# Minibinder mutants against a bacterial NIPSNAP domain-containing protein

Target, NIPSNAP domain-containing protein (bacterial): MSAPIWIIDDVVVRPGHGPAFLQRYLKEYAPGAASRGMTLVHQMVEPAMWLDDEPNRILLIWSVPDAGAMWVSKHVARMTTDVTAFWEETAPPFIISRKRSITAEASQLEALANV

Starting binder: GIVESNEKAIILKGGKYYKANILVSVDLDTGDYEITIIDAEEITAEEADELYEKSRQDPDRNYEHFPI

Structure prediction before any mutation:
Amino acid sequence: MSAPIWIIDDVVVRPGHGPAFLQRYLKEYAPGAASRGMTLVHQMVEPAMWLDDEPNRILLIWSVPDAGAMWVSKHVARMTTDVTAFWEETAPPFIISRKRSITAEASQLEALANV
Amino acid sequence: GIVESNEKAIILKGGKYYKANILVSVDLDTGDYEITIIDAEEITAEEADELYEKSRQDPDRNYEHFPI
């Protein structure tokens, strides 16, 4: 039985830099993530407008079909340098902070525990 | 083919938190995987939270919460 894993990038962008960051993310990060088996499901912006003088928060929500797919994606990402290059070289001028969460639907937690 | 990696994990079992070294074996073609716990050290809930939060912020993140 499969239970999807949801991978969430939670990014606080510098004031006025939201549109540019999202454009760079979709052009320079997202294709690599997709090639590793991740599917981009939502691109959310908080508040629901681009701000010029205040930070926006951007949620990029991805899925993989199961835990095995998550491990494949993680292993493949380590074999390339583009993930590190994006977050350590490309992203810093645009963002204040970021974090990534690996999540699952609460109803699927027992199945994922594999017991 | 099959690849192996040493990973760090935060495990919740029996109401207690552990930081653990695990070996993850994955078949890159099929997605089949196996997790072997190499060692585990009990930690407090506060320590687990700090490790997890740091891991979420670091692109070289080494601690994951995996129930598997």

Every structure here is a computed model, and every effect on binding comes from a computational interface score, not from an experiment.

## Y33->H, Q57->L

Scoring of this double mutant against the target predicts a level about the same as the reference, here the starting binder, so the reference stands. Binder Y33, on strand 3, lies against target A67, G68 and W71, and H33 touches the same three. Q57, on helix 1, has only slight contact with target R98 and K99, while L57 rests on K99. Histidine is also aromatic, which may be why it can stand in for tyrosine here.

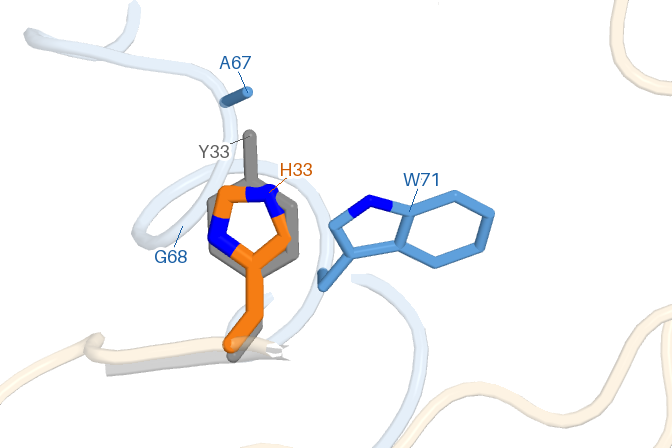
Y33->H beside target A67, G68 and W71, with the old side chain in gray, the new one in orange and the target's residues in blue. The close-ups each come from a single predicted structure, whose polar contacts are dashed; only those that persist from model to model count as bonds in the text.

## E64->I

Predicted binding to the target after this mutation is much improved, tentatively, and E64->I joins the reference. Binder E64, on strand 4, makes a salt bridge with target K74. I64 gives that up and has no steady target contact of its own. The gains are elsewhere on the binder: R56 hydrogen-bonds to the backbone of target R100, Y63 does the same with I102, and D60 forms a salt bridge with R98. These new polar contacts may more than repay the lost one.

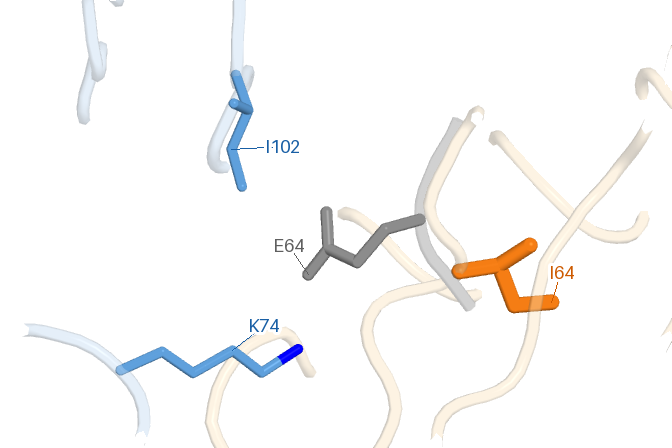
E64->I near target K74 and I102.

## R61->F

The R61->F mutant is predicted to bind the target less avidly than the reference, which stays as it is. Binder R61, in the loop before strand 4, pairs with target E88 through a salt bridge. F61 reaches no target residue steadily. Other contacts go too: the E7 salt bridge with K74, the R56 hydrogen bond to the backbone of R100, and the packing of P59 on R100. An uncharged phenylalanine cannot replace arginine's pairing with an acidic residue, which probably contributes.

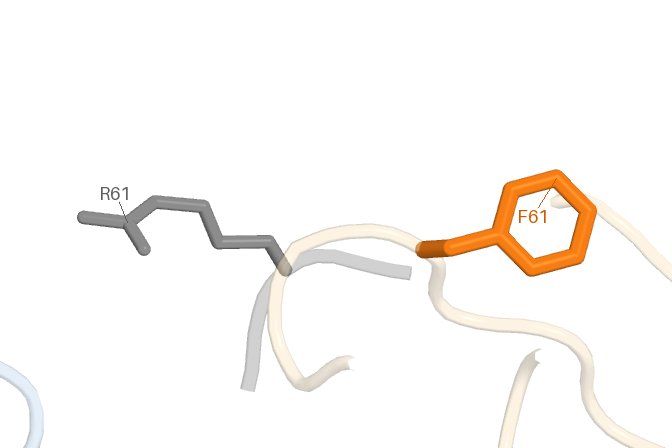
R61->F, with the old binder laid onto the new pose; no target residue is close enough to be drawn.

## E53->I, P67->V

Scoring of this double mutant against the target predicts a place far below the reference, and neither mutation is kept. Binder E53, on helix 1, lies along target K99 and makes a salt bridge with it; I53 does neither. Position 67, in the C-terminal loop, has no steady target contact before or after. R56 loses its packing on K99 and its hydrogen bond to the backbone of R100, and Y63 loses its bond to I102. New contacts from Y33 to V115 and I68 to A113 do not make up for this. Losing a negative charge beside a lysine is a plausible cause, but the two mutations are not separated.

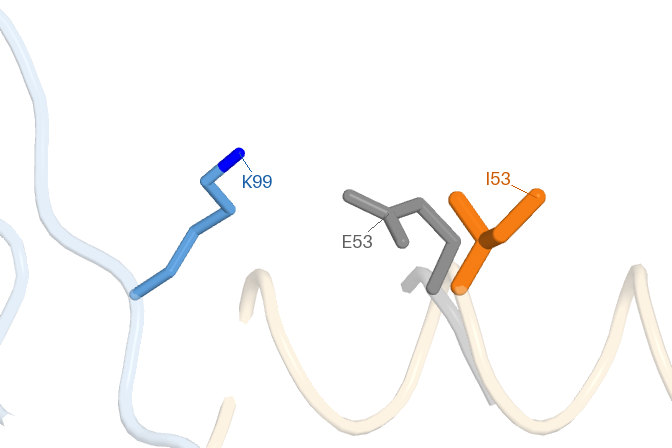
E53->I near target K99.

## V26->R, L28->E, Y33->N, R56->I

Predicted binding to the target after these four mutations is much reduced, tentatively, and the reference stands. In the reference, three of the residues touch the target's helical face: V26 (strand 2) meets W71, L28 (loop) meets V72 and H75, and Y33 meets A67, G68 and W71 and hydrogen-bonds to N114. R56, on helix 1, rests on K99 and hydrogen-bonds to R100 and S101. The model finds no reliable placement for the mutant, so its contacts cannot be read. Putting charged or polar groups where nonpolar and aromatic ones sat may be part of the problem, though no single mutation can be blamed.

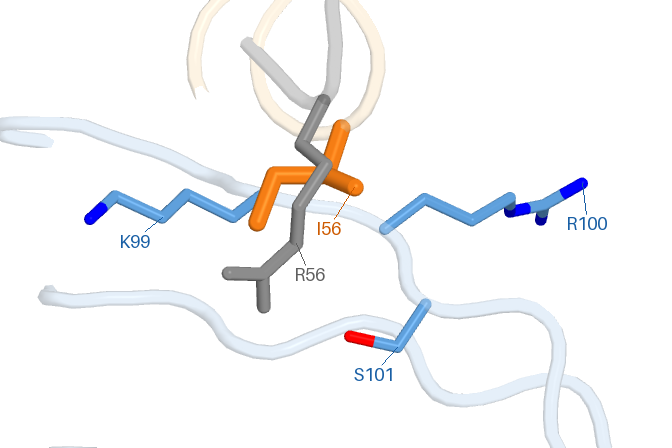
R56->I laid onto the earlier design's pose, near target K99, R100 and S101.

## R56->Q, I68->R

This double mutant should, by prediction, bind the target less avidly than the reference, which is unchanged. Q56 still packs on target K99, keeps a backbone-to-backbone hydrogen bond with R100 and a bond to S101, but its side chain no longer bonds to the R100 backbone. I68, in the C-terminal loop, nestles against target I5, A67 and M70; R68 only grazes A113. The salt bridges from E7 to K74 and from E53 to K99 also disappear. A charged arginine suits a nonpolar pocket poorly, which may explain some of the drop, but R56->Q could share in it.

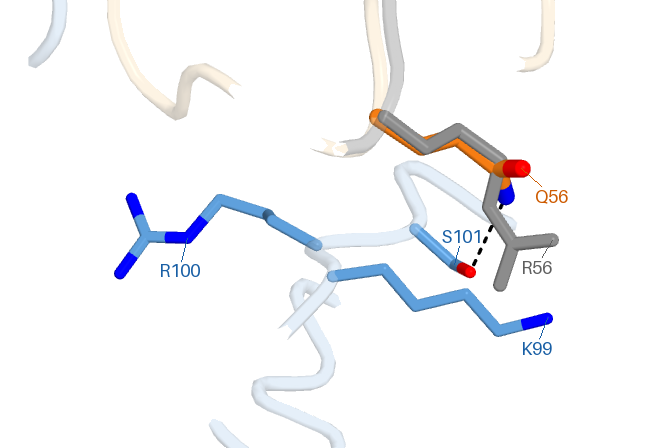
R56->Q near target K99, R100 and S101.

## V26->I, P59->G, N62->Q, I64->V

Scoring of this quadruple mutant against the target predicts a place above the reference, and all four mutations are carried forward. I26 covers target W71 and now V72 as well. G59, in the loop after helix 1, has only weak contact with R98 and R100, where P59 packed on both. Q62, in the next stretch of loop, packs on R100 and hydrogen-bonds to its backbone, where N62 had no steady contact. V64 packs on W71 and K74, where I64 had none. The binder also shifts on the target, and D60 trades its salt bridge with R98 for a backbone hydrogen bond to K74. The extra contacts at 26, 62 and 64 fit the gain, but the share of each mutation is unknown.

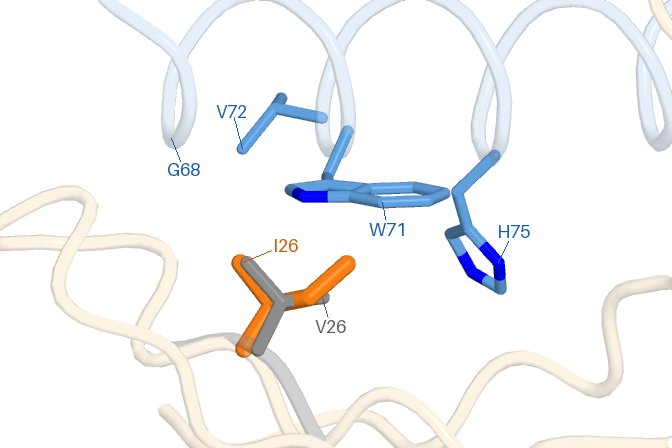
V26->I near target G68, W71, V72 and H75.

## V24->Q, R56->K

Predicted binding to the target after these two mutations is much reduced, tentatively, and the reference remains. Binder V24, on strand 2, packs on target W71. R56 packs on K99 and hydrogen-bonds to R100 and S101, despite the like charge of K99 close by. The mutant has no placement the model can trust, so its new contacts are unknown. Glutamine is a more polar partner for tryptophan than valine, which may hurt, while lysine keeps the positive charge of R56 but not its shape. The pair cannot be untangled.

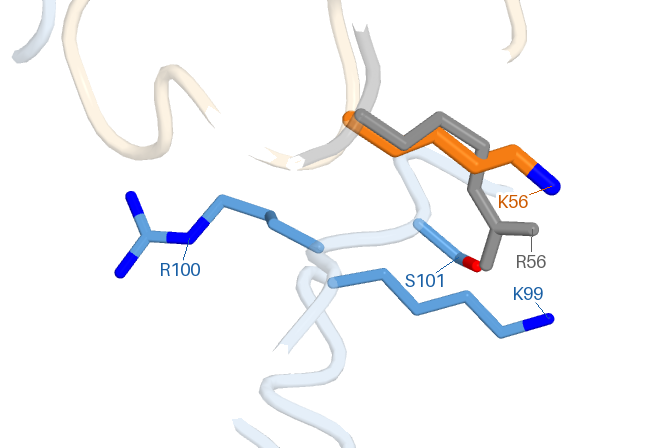
R56->K near target K99, R100 and S101.

## I22->F

The I22->F mutant is predicted to bind the target far less avidly than the reference, which stays. Binder I22, on strand 2, only brushes target W71, whereas F22 packs fully on it. Q62 also gains contacts with K74 and I102. Against that, S5 loses its hydrogen bond to H75 and its packing there, and V64 no longer packs on K74. The larger phenylalanine ring may gain its own contact at the expense of its neighbors.

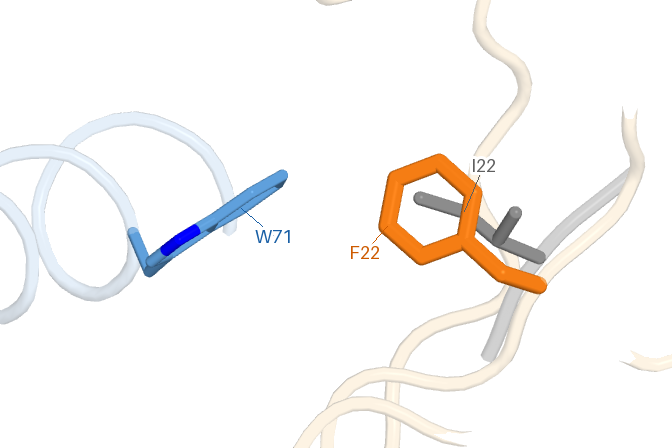
I22->F near target W71.

## G31->A

Scoring of the G31->A mutant against the target predicts a place above the reference, and the mutation is carried forward. Binder G31, at strand 3, comes only lightly near target G68. A31 packs on it. I26 gives up its contact with V72 but remains on W71. Alanine adds just one methyl group, which is probably small enough to fill space beside a target glycine without crowding it.

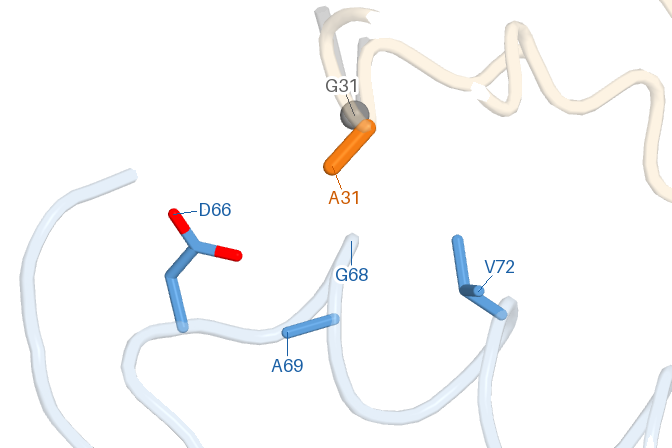
G31->A near target D66, G68, A69 and V72.

## E7->W, R61->I

Predicted binding to the target after this pair of mutations is much reduced, tentatively, and the reference is kept. Binder E7, on strand 1, packs on target W71 and K74 and makes salt bridges with K74 and R78. W7 packs on all three residues but cannot form the salt bridges. R61 now packs on R78, and I61 loses that contact. S5 also loses its hold on H75 and R78. The missing negative charge beside two basic residues is a likely factor, though R61->I may matter as well.

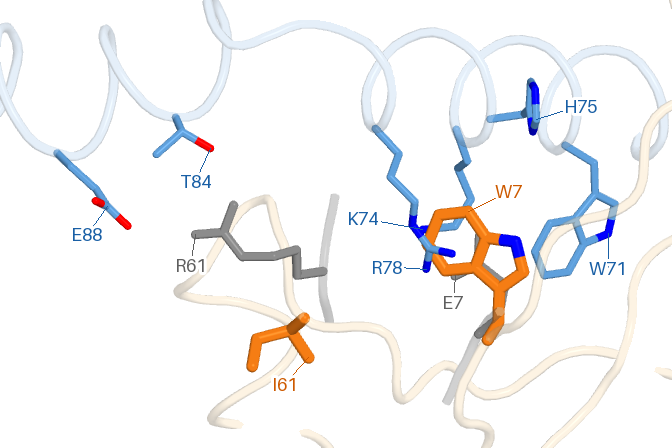
E7->W and R61->I near target W71, K74, H75, R78, T84 and E88.

## R56->Q

The R56->Q mutant, now tested alone, is predicted to bind the target far less avidly than the reference, which does not change. Q56 keeps nearly everything R56 had: packing on K99, hydrogen bonds to R100 and a bond to S101. The like charge near K99 is gone, which might have been expected to help. The one clear loss is next door, where E53 no longer makes its salt bridge with K99. These contacts do not fully explain so large a drop.

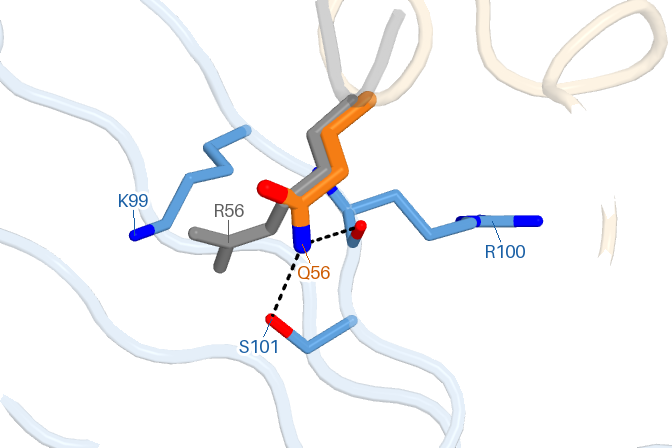
R56->Q near target K99, R100 and S101.

## V3->S, R61->D

Scoring of this double mutant against the target predicts a place far below the reference, and neither mutation is kept. Binder V3, on strand 1, packs on target H75; S3 still does, and adds a hydrogen bond. D61 makes a salt bridge with R78, where R61 only packed. Both sites therefore look well served locally. The losses are nearby: S5 and N6 drop their hydrogen bonds to R78, and Q57 drops its bond to R98. Perhaps the new charge at 61 draws R78 away from strand 1.

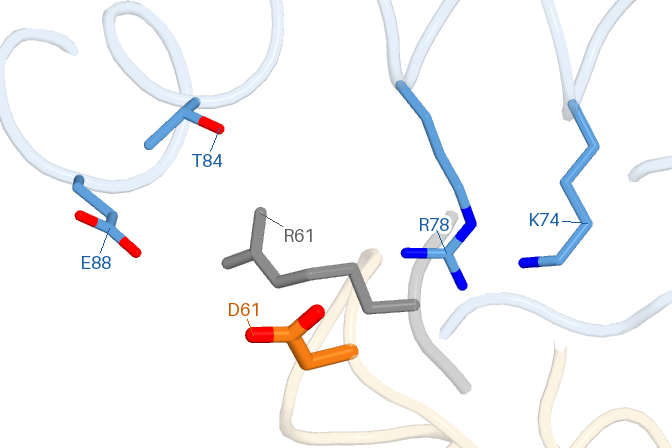
R61->D near target K74, R78, T84 and E88.

## E7->Q

Predicted binding to the target after E7->Q is much reduced, tentatively, and the reference stays. Q7 still packs on target W71 and K74, but both salt bridges, to K74 and R78, are gone. S5 loses its hydrogen bond to R78, and Q62 loses its bond to the backbone of R100. Glutamine is close to glutamate in size but carries no charge, so the lost charge pairing is the likeliest reason.

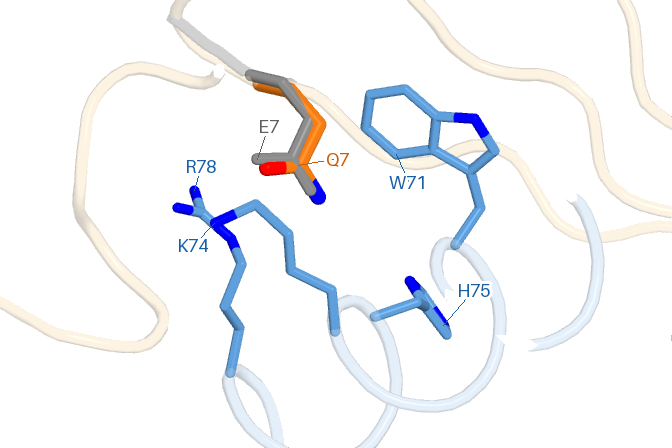
E7->Q near target W71, K74, H75 and R78.

## E53->K, R56->Y, R61->K, F66->N

This quadruple mutant should, by prediction, bind the target far less avidly than the reference, which is retained. K53 loses the salt bridge E53 had with target K99. Y56 packs on R100 but has none of R56's hydrogen bonds. K61 no longer reaches R78. F66, on strand 4, sits among target I5, A67, M70 and L112, and N66 has no steady contact. Lysine at 53 puts a positive charge where a negative one faced K99, a probable contributor among four mutations that cannot be ranked.

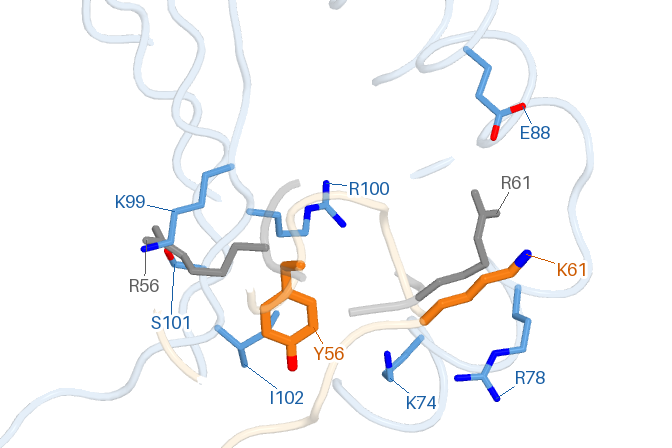
R56->Y and R61->K near target K74, R78, E88, K99, R100, S101 and I102.

## P67->L

Scoring of the P67->L mutant against the target predicts a place below the reference, so proline stays. Binder P67 packs on target L112, while L67 has only faint contact with A113. Further away, S5 loses its hydrogen bonds to H75 and R78, and E7 no longer packs on K74. Leucine is just as nonpolar, so polarity is not the issue; the lost contacts are consistent with the drop, but why they go is unclear.

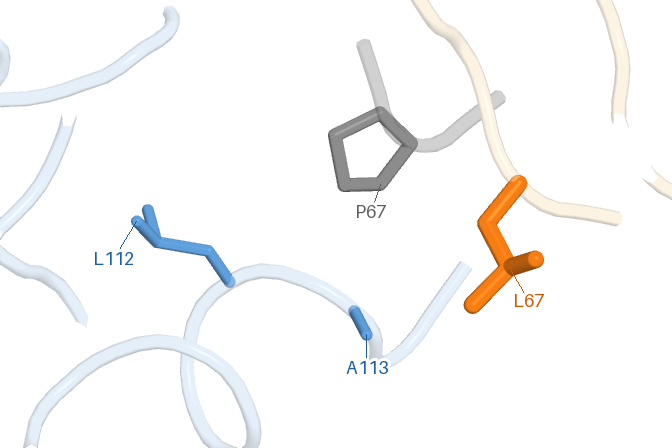
P67->L near target L112 and A113.

## N6->P, F66->L

Predicted binding to the target after this pair of mutations is improved, tentatively, and both enter the reference. P6, on strand 1, keeps the backbone hydrogen bond to target R78 that N6 made. L66 leaves I5, A67, M70 and L112 and only skims W71, while P67 lets go of L112. Q62 gains packing on I102. On balance the contacts do not explain the gain, and the two mutations are not separated.

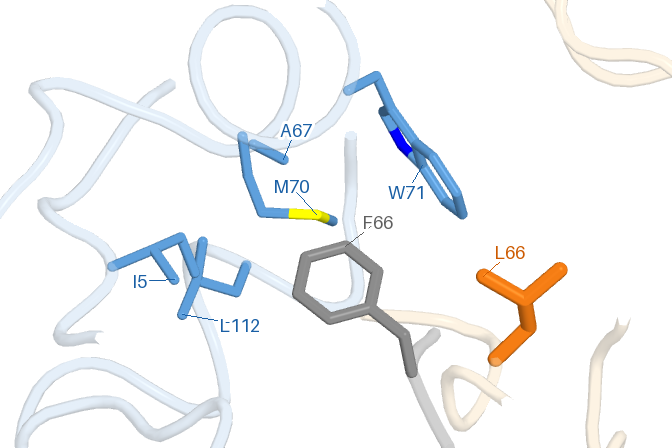
F66->L near target I5, A67, M70, W71 and L112.

## Final binder

The best binder is this last reference, predicted to bind far better than the starting one. It carries N6->P, V26->I, G31->A, P59->G, N62->Q, F66->L and, at position 64, valine in place of the original glutamate.

Final binder: GIVESPEKAIILKGGKYYKANILVSIDLDTADYEITIIDAEEITAEEADELYEKSRQDGDRQYVHLPI

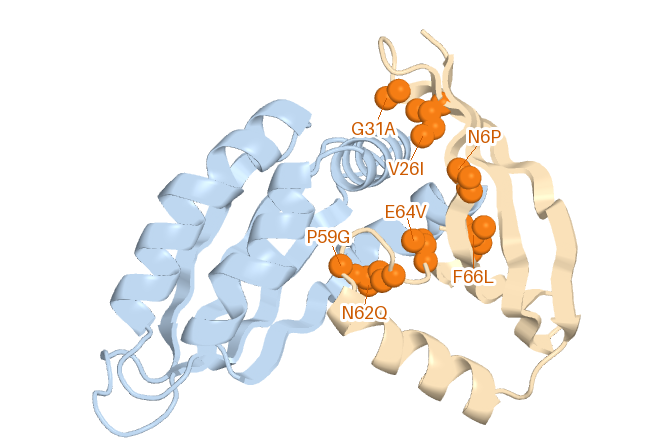
The whole final complex, target in pale blue and binder in pale orange, with the side chains that differ from the start as orange spheres.

## What this target wants from a binder

The predictions favor a nonpolar surface over target W71, framed by well-placed charges. V24, I26, Y33 and V64 of the binder cover W71. Polar or charged replacements at 24, 26 and 33 appear only in losing groups, so the case for nonpolar side chains there is suggestive, and histidine at 33 seems tolerated. At 64, isoleucine alone beats glutamate; valine arrives within a winning group. Size matters too: phenylalanine at 22 is predicted to hurt, while alanine at 31 helps beside G68.

Target K74 and R78 call for a negative charge at binder position 7, and the E7->Q mutant is the clearest evidence. E53 seems to play the same part for K99, though its replacements were always tested in company. Arginine at 56 is worth keeping despite its basic neighbors: glutamine alone costs a lot, and no other replacement appears in a winning mutant. Arginine at 61 also looks best left alone, since phenylalanine alone is worse and isoleucine, aspartate and lysine occur only in losing combinations.

At the C-terminal end, P67 is favored over leucine. Leucine at 66 comes with a gain, but its own effect is unproven, as is the cost of a charge at 68. The main things to avoid are removing the charge at 7, replacing R56, and adding bulk at 22. A new contact at the mutated site is not enough if neighboring contacts are lost.